Substitutions in an antibody Fv against a Paenibacillus integron cassette protein

This site sets helices beside an exposed strand, mixing charged and hydrophobic side chains with bare backbone. A binder must cover the greasy surfaces while finding partners for the polar groups it takes out of water. The target is the integron cassette protein VCH-CASS1 chain domain-containing protein from Paenibacillus, possibly one domain of it. Every structure and binding effect here is computed, not measured.

Target sequence: MIVLTNSDQMREYLRGVLARAGHHAQNVEACIMALFGGVIAYKDKGTHLEVKEHDGDMKNVLRAQIKGKRYAFTYNHDGQCIEMREDSTRGSVKVSFDDNWTLSRIRTLFASL

Starting antibody: VH: QVQLQESGPGLVKPSETLSLTCTVSGFPVSDYEHHWVRQAPGKGLEWLGVIDKDEITQYNTPFTSRLTISVDTSKNQFSLKLSSVTAADTAVYYCARDSYLYIDHWGQGTLVTVSS VL: EIVLTQSPDFQSVTPKEKVTITCRASQSDGGLLHWYQQKPDQSPKLLIKHISEQYSGIPSRFSGSGSGTDFTLTINSLEAEDAATYYCQQLQKVPFTFGQGTKLEIK

In silico complex, binder last:
């Protein structure tokens, strides 16, 4: 896991995720931006975002702590959705997102955590 | 004190537009998402659509060409219009409030009969 | 579209017995799965939200469990007033579908 500690690292991560979504996951491009913004706005103060990256076969995983609990966000290619899982990529799927999620509904999700 | 109440005509002729209003009280209509759900006599619940806090609507696939959901914040109401009705649209219609990604309050329901 | 299939469609039950109702999703629907009770001629009433969280004021005999595609509503000691139709619903992916319902009647 790589810790994102500054805006340049966040920029590189987000650009990479959006580029891959444009090729492999067009159904989630809009919600990627909304979810990333939501995670930054709602993560616990003083904690860091963590990401996972592998050469050429990236499974983009974002981990954040929100209200004392950890969540992992990962792309499910077969489901064409972004999964929010409890604790890690092995946790239970709590929510699955795609571009049919409105901004209002995404904001409501983060407020309810 | 949270309450939702459906109102509108109980009888609608085929090919006409079914129009219902949900009046909400105990909360501002603009603070929640709102759903319409119907139930044909002796049948299960069928989700029709939702309007979110930004007034963006999403409809069940069979209804996308016939259904309009709207909100009037000044009256604390949201509404349903279903055009070109047939006997298959005869049902009890419920309005409902979506609090935090679950429906926590339902109206009493109103029967609408589509008949010549 | 996520199809929710409930089992059984109908069950005749004896008071004080344990009753299990299942809801199977056609694809994983996460934690936005809810259970409602509908008594004859009444509006639905929320019982369980988010798979297993009892809604405020719901008797402790009602519980929910499950993950992935398989979910269960359990009534641990059935009471006569529990005769009703029970529905699962998912709010994860539009359209926000319901199961077809499970009707419980008292013997």
């Amino acid at each position: 896991m790589i810790v994102l500690t500054n805006s340049d690292q966040m920029r590189e991560y987000l650009r990479g995720v959006l580029a891959r979504a444009g090729h492999h996951a067009q159904n989630v491009e809009a919600c990627i931006m909304a979810l990333f913004g939501g995670v930054i706005a709602y993560k616990d103060k003083g904690t860091h975002l963590e990401v996972k990256e592998h050469d050429g076969d990236m499974k983009n995983v974002l981990r954040a702590q929100i209200k004392g609990k950890r969540y992992a966000f990962t792309y499910n290619h077969d489901g064409q959705c972004i999964e929010m899982r409890e604790d890690s990529t092995r946790g239970s799927v709590k929510v699955s997102f795609d571009d049919n999620w409105t901004l209002s509904r995404i904001r409501t999700l983060f407020a309810s955590l | 004190q949270v309450q939702l109440q459906e109102s509108g005509p109980g009888l609608v002729k085929p090919s006409e537009t079914l129009s219902l209003t949900c009046t909400v009280s105990g909360f501002p209509v603009s603070d929640y998402e709102h759903h319409w759900v119907r139930q044909a006599p002796g049948k299960g619940l069928e989700w029709l659509g939702v309007i979110d806090k930004d007034e963006i609507t999403q409809y069940n696939t069979p209804f996308t060409s016939r259904l309009t959901i709207s909100v009037d914040t000044s009256k604390n109401q949201f509404s349903l219009k279903l055009s070109s009705v047939t006997a298959a649209d005869t049902a009890v219609y419920y309005c409902a409030r979506d609090s935090y990604l679950y429906i926590d309050h339902w109206g009493q329901g109103t029967l609408v009969t589509v008949s010549s | 579209e996520i199809v929710l299939t409930q089992s059984p469609d109908f069950q005749s039950v004896t008071p004080k017995e344990k009753v299990t109702i299942t809801c199977r999703a056609s694809q994983s629907d996460g934690g936005l799965l809810h259970w409602y009770q509908q008594k004859p001629d009444q509006s639905p009433k929320l019982l369980i939200k988010h798979i297993s969280e009892q809604y405020s004021g719901i008797p402790s005999r009602f519980s929910g469990s499950g993950s992935g595609t398989d979910f269960t509503l359990t009534i641990n000691s059935l009471e006569a007033e529990d005769a009703a139709t029970y529905y699962c619903q998912q709010l994860q992916k539009v359209p926000f579908t319901f199961g077809q319902g499970t009707k419980l009647e008292i013997k």

The prefixes H: and L: mark the antibody's heavy and light chains, and target residues have no prefix. Numbering is sequential along each chain and follows no antibody scheme.

In the starting design, which is the first running best, Arg105 forms salt bridges with H:Glu33 and H:Asp98. H:Asp52 hydrogen-bonds to Thr102, and H:Gln58 to the backbone of Asn100. The light chain lies along the strand from Lys94 to Ser96.

1. H:serine 99 to proline replaces a CDR-H3 residue that only grazes Thr108. The substitution is evaluated for its effect on binding, and the predicted call is unfavorable. No reliable bound arrangement emerges. Since the serine makes so little contact, proline probably acts by restricting the loop's backbone.

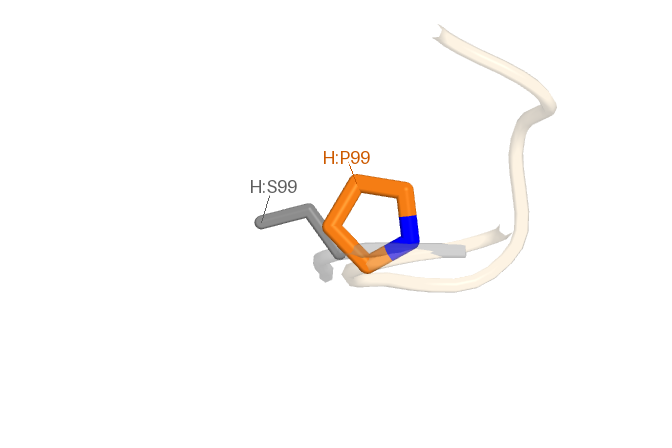
H:serine 99 to proline, with the old side chain gray and the new one orange; target residues, blue in close-ups, are too distant to appear. The close-ups each come from a single predicted structure, whose polar contacts are dashed; a bond that most other predictions lack is treated as absent in the text.

2. H:lysine 53 to proline removes a CDR-H2 side chain that hydrogen-bonds to Thr108. Placed in the running best, it leaves predicted binding about where it was and is not kept. Proline merely brushes Ser104, which suggests that the lysine's bond is dispensable.

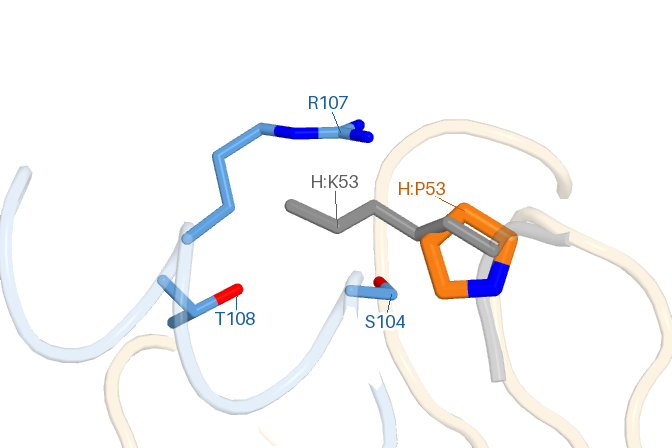
H:lysine 53 to proline, with Ser104, Arg107 and Thr108.

3. L:aspartate 29 to alanine comes with L:glutamine 92 to leucine. The CDR-L1 aspartate has no lasting target contact. The CDR-L3 glutamine rests against Val95 and Ser96, hydrogen-bonds to the Ser96 backbone, and bonds to Trp101 through its own backbone. The variant is predicted to bind less strongly than the running best, and its placement is uncertain. Leucine cannot make the side-chain hydrogen bond, a plausible cost, although neither substitution is isolated.

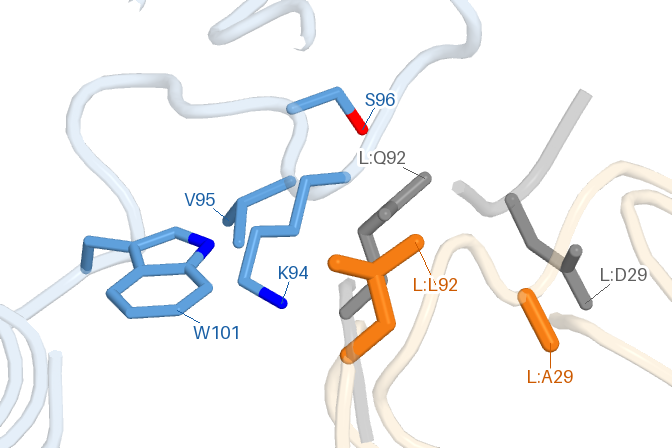
L:glutamine 92 to leucine and L:aspartate 29 to alanine, with Lys94, Val95, Ser96 and Trp101.

4. H:serine 99 to lysine puts a long, positive side chain where serine skims Thr108. According to the prediction, the antibody is no better or worse at holding the target, so serine stays. Lysine makes the same faint contact, suggesting that this position has room but little to grip.

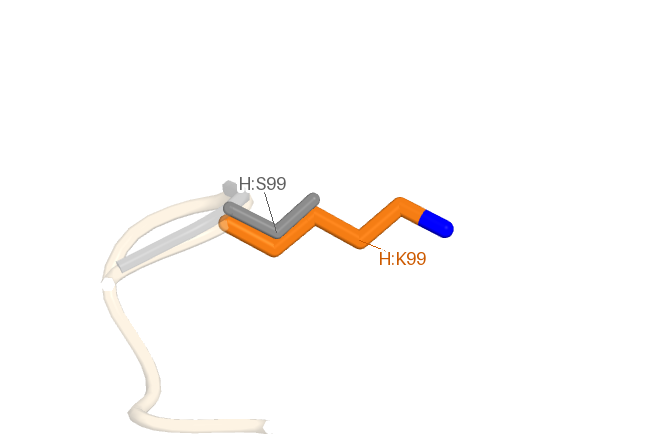
H:serine 99 to lysine, with no target residue near enough to draw.

5. H:tyrosine 100 to aspartate and L:leucine 32 to aspartate replace a CDR-H3 ring lying against Ser112 and a CDR-L1 side chain lying against Trp101. With both, the modelled association seems to deteriorate sharply, and no dependable complex results. Burying a carboxylate against tryptophan is likely costly, but either substitution could be responsible.

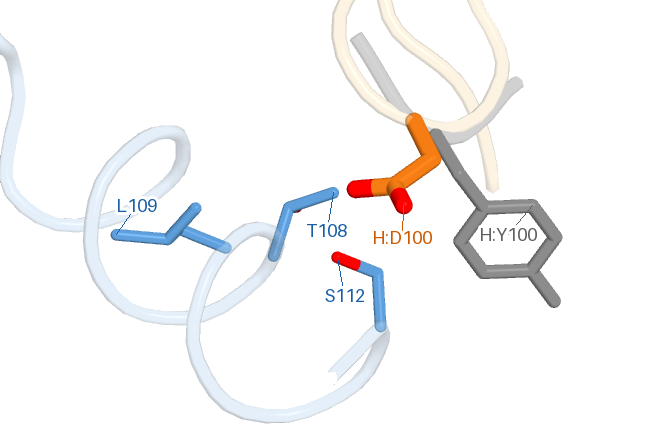
H:tyrosine 100 to aspartate, laid onto the earlier design's pose, with Thr108, Leu109 and Ser112.

6. L:glycine 31 to serine adds a side chain to a CDR-L1 residue whose backbone hydrogen-bonds to those of Val93 and Lys94. Per the model, this probably boosts affinity, and the variant becomes the running best. The Val93 bond goes, but serine keeps the pairing with Lys94, adds a side-chain bond to its backbone and packs against it. This fuller hold on the strand may explain the gain.

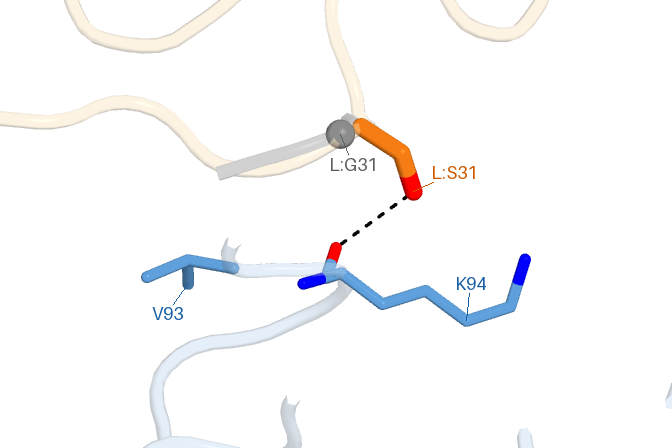
L:glycine 31 to serine, with Val93 and Lys94.

7. H:leucine 101 to glutamate accompanies L:phenylalanine 96 to glutamate. The CDR-H3 leucine nestles among Trp101, Arg105, Thr108 and Leu109, while the CDR-L3 phenylalanine covers Arg105. The computed call on binding is strongly unfavorable, and the antibody cannot be placed reliably. Arg105 already has two acidic partners, so trading hydrophobic cover for further charge probably loses more than it gains. Each substitution's share is unknown.

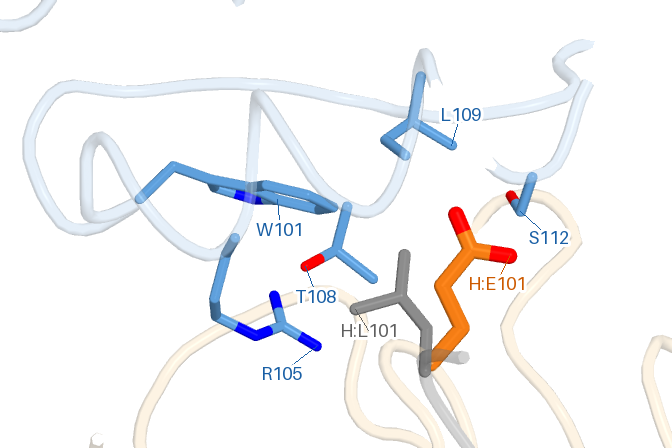
H:leucine 101 to glutamate, laid onto the earlier design's pose, with Trp101, Arg105, Thr108 and Leu109.

8. H:lysine 53 to proline and L:glutamine 92 to leucine together remove the side chains that bond to Thr108 and the Ser96 backbone. Placed in the running best, they shift predicted binding very unfavorably, leaving the contacts unresolved. Proline alone is neutral in the starting design, so suspicion falls on leucine, though the combination may also matter.

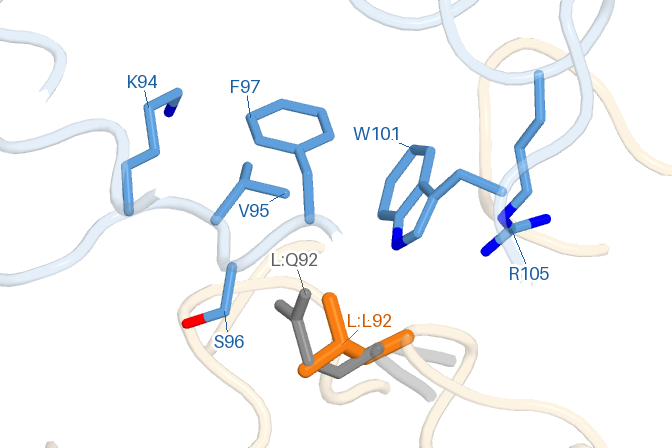
L:glutamine 92 to leucine, with Val95, Ser96, Phe97 and Trp101.

9. H:lysine 53 to tyrosine exchanges the flexible partner of Thr108 for an aromatic ring. The variant is expected to bind far less strongly than the running best, and it has no trustworthy bound structure. Proline also gives up the charge and the hydrogen bond, yet is tolerated alone, so the ring's bulk is the likelier problem.

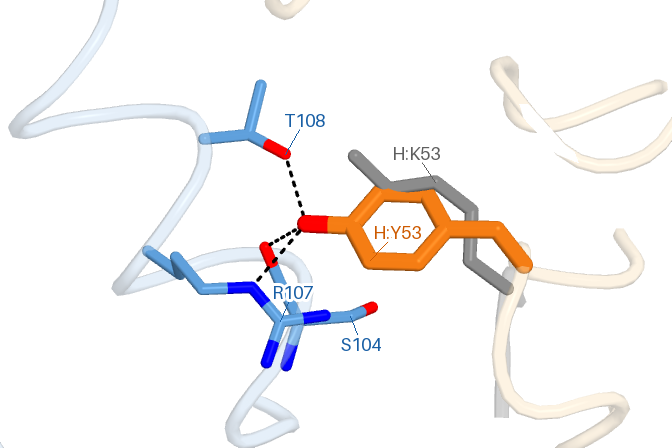
H:lysine 53 to tyrosine, with Ser104, Arg107 and Thr108.

10. L:leucine 91 to aspartate and L:glutamine 92 to leucine alter neighbors in CDR-L3. The first bonds to Arg105 through its backbone, and the second engages Val95, Ser96 and Trp101. According to the prediction, the pair makes the antibody much worse at holding the target. No clear geometry emerges. Losing the Ser96 bond may hurt, as may a new charge in the loop, but the effects cannot be separated.

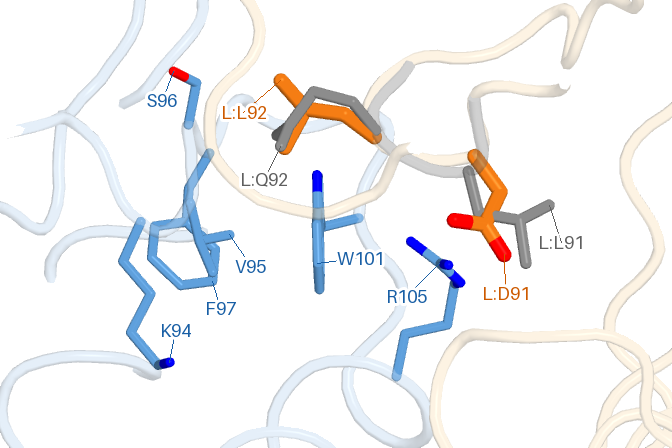
L:leucine 91 to aspartate and L:glutamine 92 to leucine, laid onto the earlier design's pose, with Val95, Ser96, Trp101 and Arg105.

11. H:tyrosine 100 to alanine trims away the ring that rests on Ser112. The modelled association seems to improve, and alanine joins L:Ser31 in the running best. It makes only glancing contact with Thr108 and Ser112, so the contacts do not explain the gain.

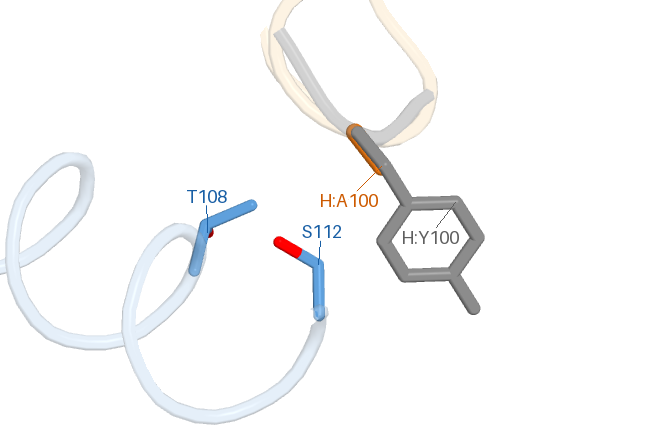
H:tyrosine 100 to alanine, with Thr108 and Ser112.

12. L:serine 31 to tryptophan and L:glutamine 92 to asparagine change the residue holding Lys94 and the one holding Val95, Ser96 and Trp101. Per the model, the pair probably boosts affinity, and both are carried forward. Tryptophan loses serine's side-chain bond but keeps the backbone pairing and packing with Lys94, and it reaches Leu109, Ser112 and Leu113. Asparagine reproduces glutamine's contacts. Elsewhere, a salt bridge from H:Asp54 to Arg107 is lost. Added hydrophobic burial may outweigh these losses, although this variant alone cannot assign credit.

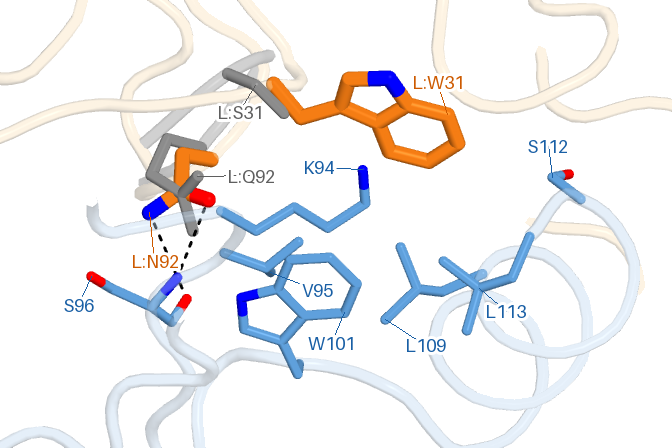
L:serine 31 to tryptophan and L:glutamine 92 to asparagine, with Lys94, Ser96, Trp101, Leu109 and Leu113.

13. L:asparagine 92 to tyrosine puts a phenol in place of the amide that bonds to the Ser96 backbone. The predicted call on binding is unfavorable. Tyrosine still lies against Val95 and Ser96 and keeps the backbone bond to Trp101, so the missing Ser96 bond is the likely cost.

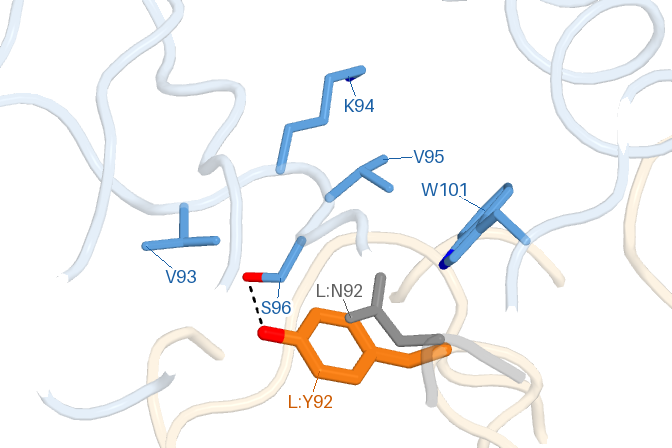
L:asparagine 92 to tyrosine, with Val95, Ser96 and Trp101.

14. L:asparagine 92 to glutamine lengthens the partner of Ser96 by one methylene. Placed in the running best, it leaves computed binding essentially unchanged, and asparagine stays. The two amides make the same contacts and appear interchangeable, which points to L:Trp31 as the source of the gain in variant 12.

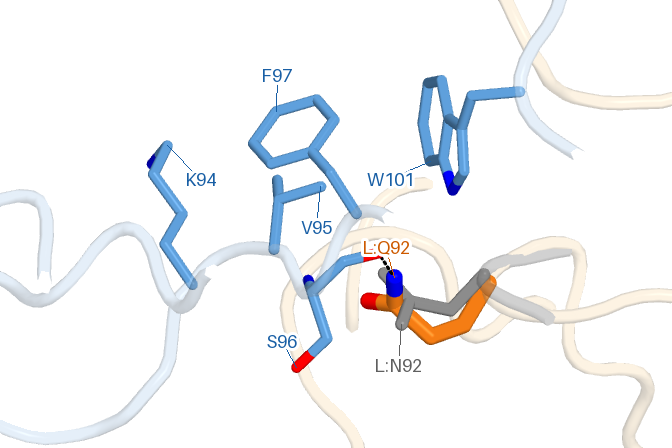
L:asparagine 92 to glutamine, with Val95, Ser96, Phe97 and Trp101.

15. L:asparagine 92 to tryptophan sets an indole where the amide meets Val95 and Ser96. The variant is predicted to bind far less strongly than the running best. Packing with Ser96 and the backbone bond to Trp101 survive, but the Ser96 hydrogen bond and Val95 packing both go. This double loss may explain why it fares worse than tyrosine, despite a new bond from H:Glu33 to Ser104.

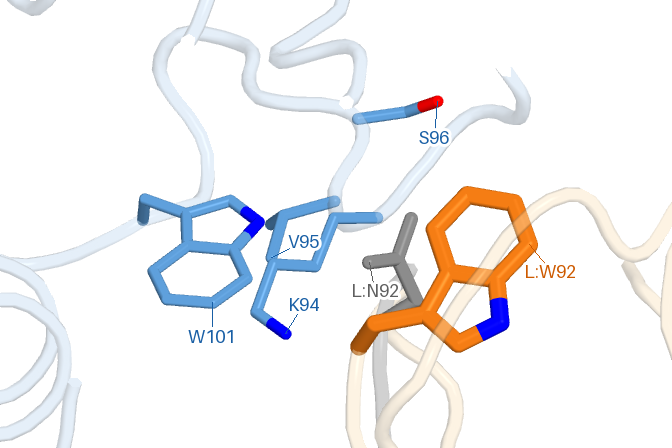
L:asparagine 92 to tryptophan, with Lys94, Val95, Ser96 and Trp101.

The best design overall is variant 12, which differs from the start at H:Ala100, L:Trp31 and L:Asn92. Its predicted binding is far better than the start's, and its interface is modelled with confidence.

Final antibody: VH: QVQLQESGPGLVKPSETLSLTCTVSGFPVSDYEHHWVRQAPGKGLEWLGVIDKDEITQYNTPFTSRLTISVDTSKNQFSLKLSSVTAADTAVYYCARDSALYIDHWGQGTLVTVSS VL: EIVLTQSPDFQSVTPKEKVTITCRASQSDGWLLHWYQQKPDQSPKLLIKHISEQYSGIPSRFSGSGSGTDFTLTINSLEAEDAATYYCQQLNKVPFTFGQGTKLEIK

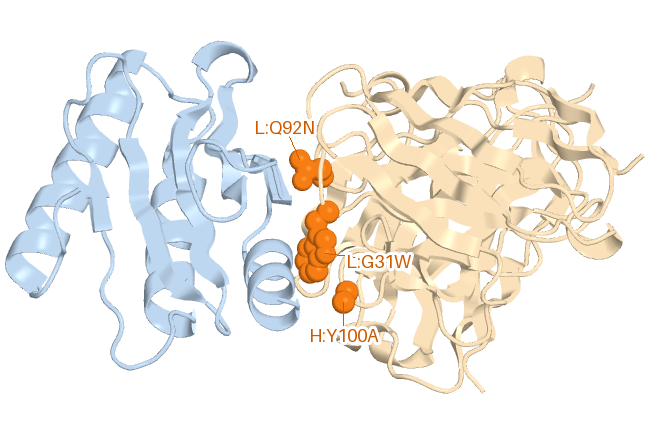
The whole final complex, with the target pale blue, the antibody pale orange and the side chains that differ from the start as orange spheres.

The predictions favor a binder that surrounds Arg105 with two carboxylates, H:Glu33 and H:Asp98, and a backbone bond from L:Leu91. Hydrophobic side chains at H:101, L:32 and L:96 cover the patch around Arg105 and Trp101, while H:Asp52, H:Ile56 and H:Gln58 hold the stretch from Asn100 to Ser104. Along the strand, the predictions favor tryptophan at L:31, bridging Lys94 and the leucines at target positions 109 and 113, and either amide at L:92 to bond to the Ser96 backbone. Alanine is preferred to tyrosine at H:100. They disfavor proline at H:99, tyrosine at H:53 and aromatic rings at L:92. On the evidence of paired substitutions only, they also disfavor leucine at L:92 and acids in place of the interface's hydrophobic residues.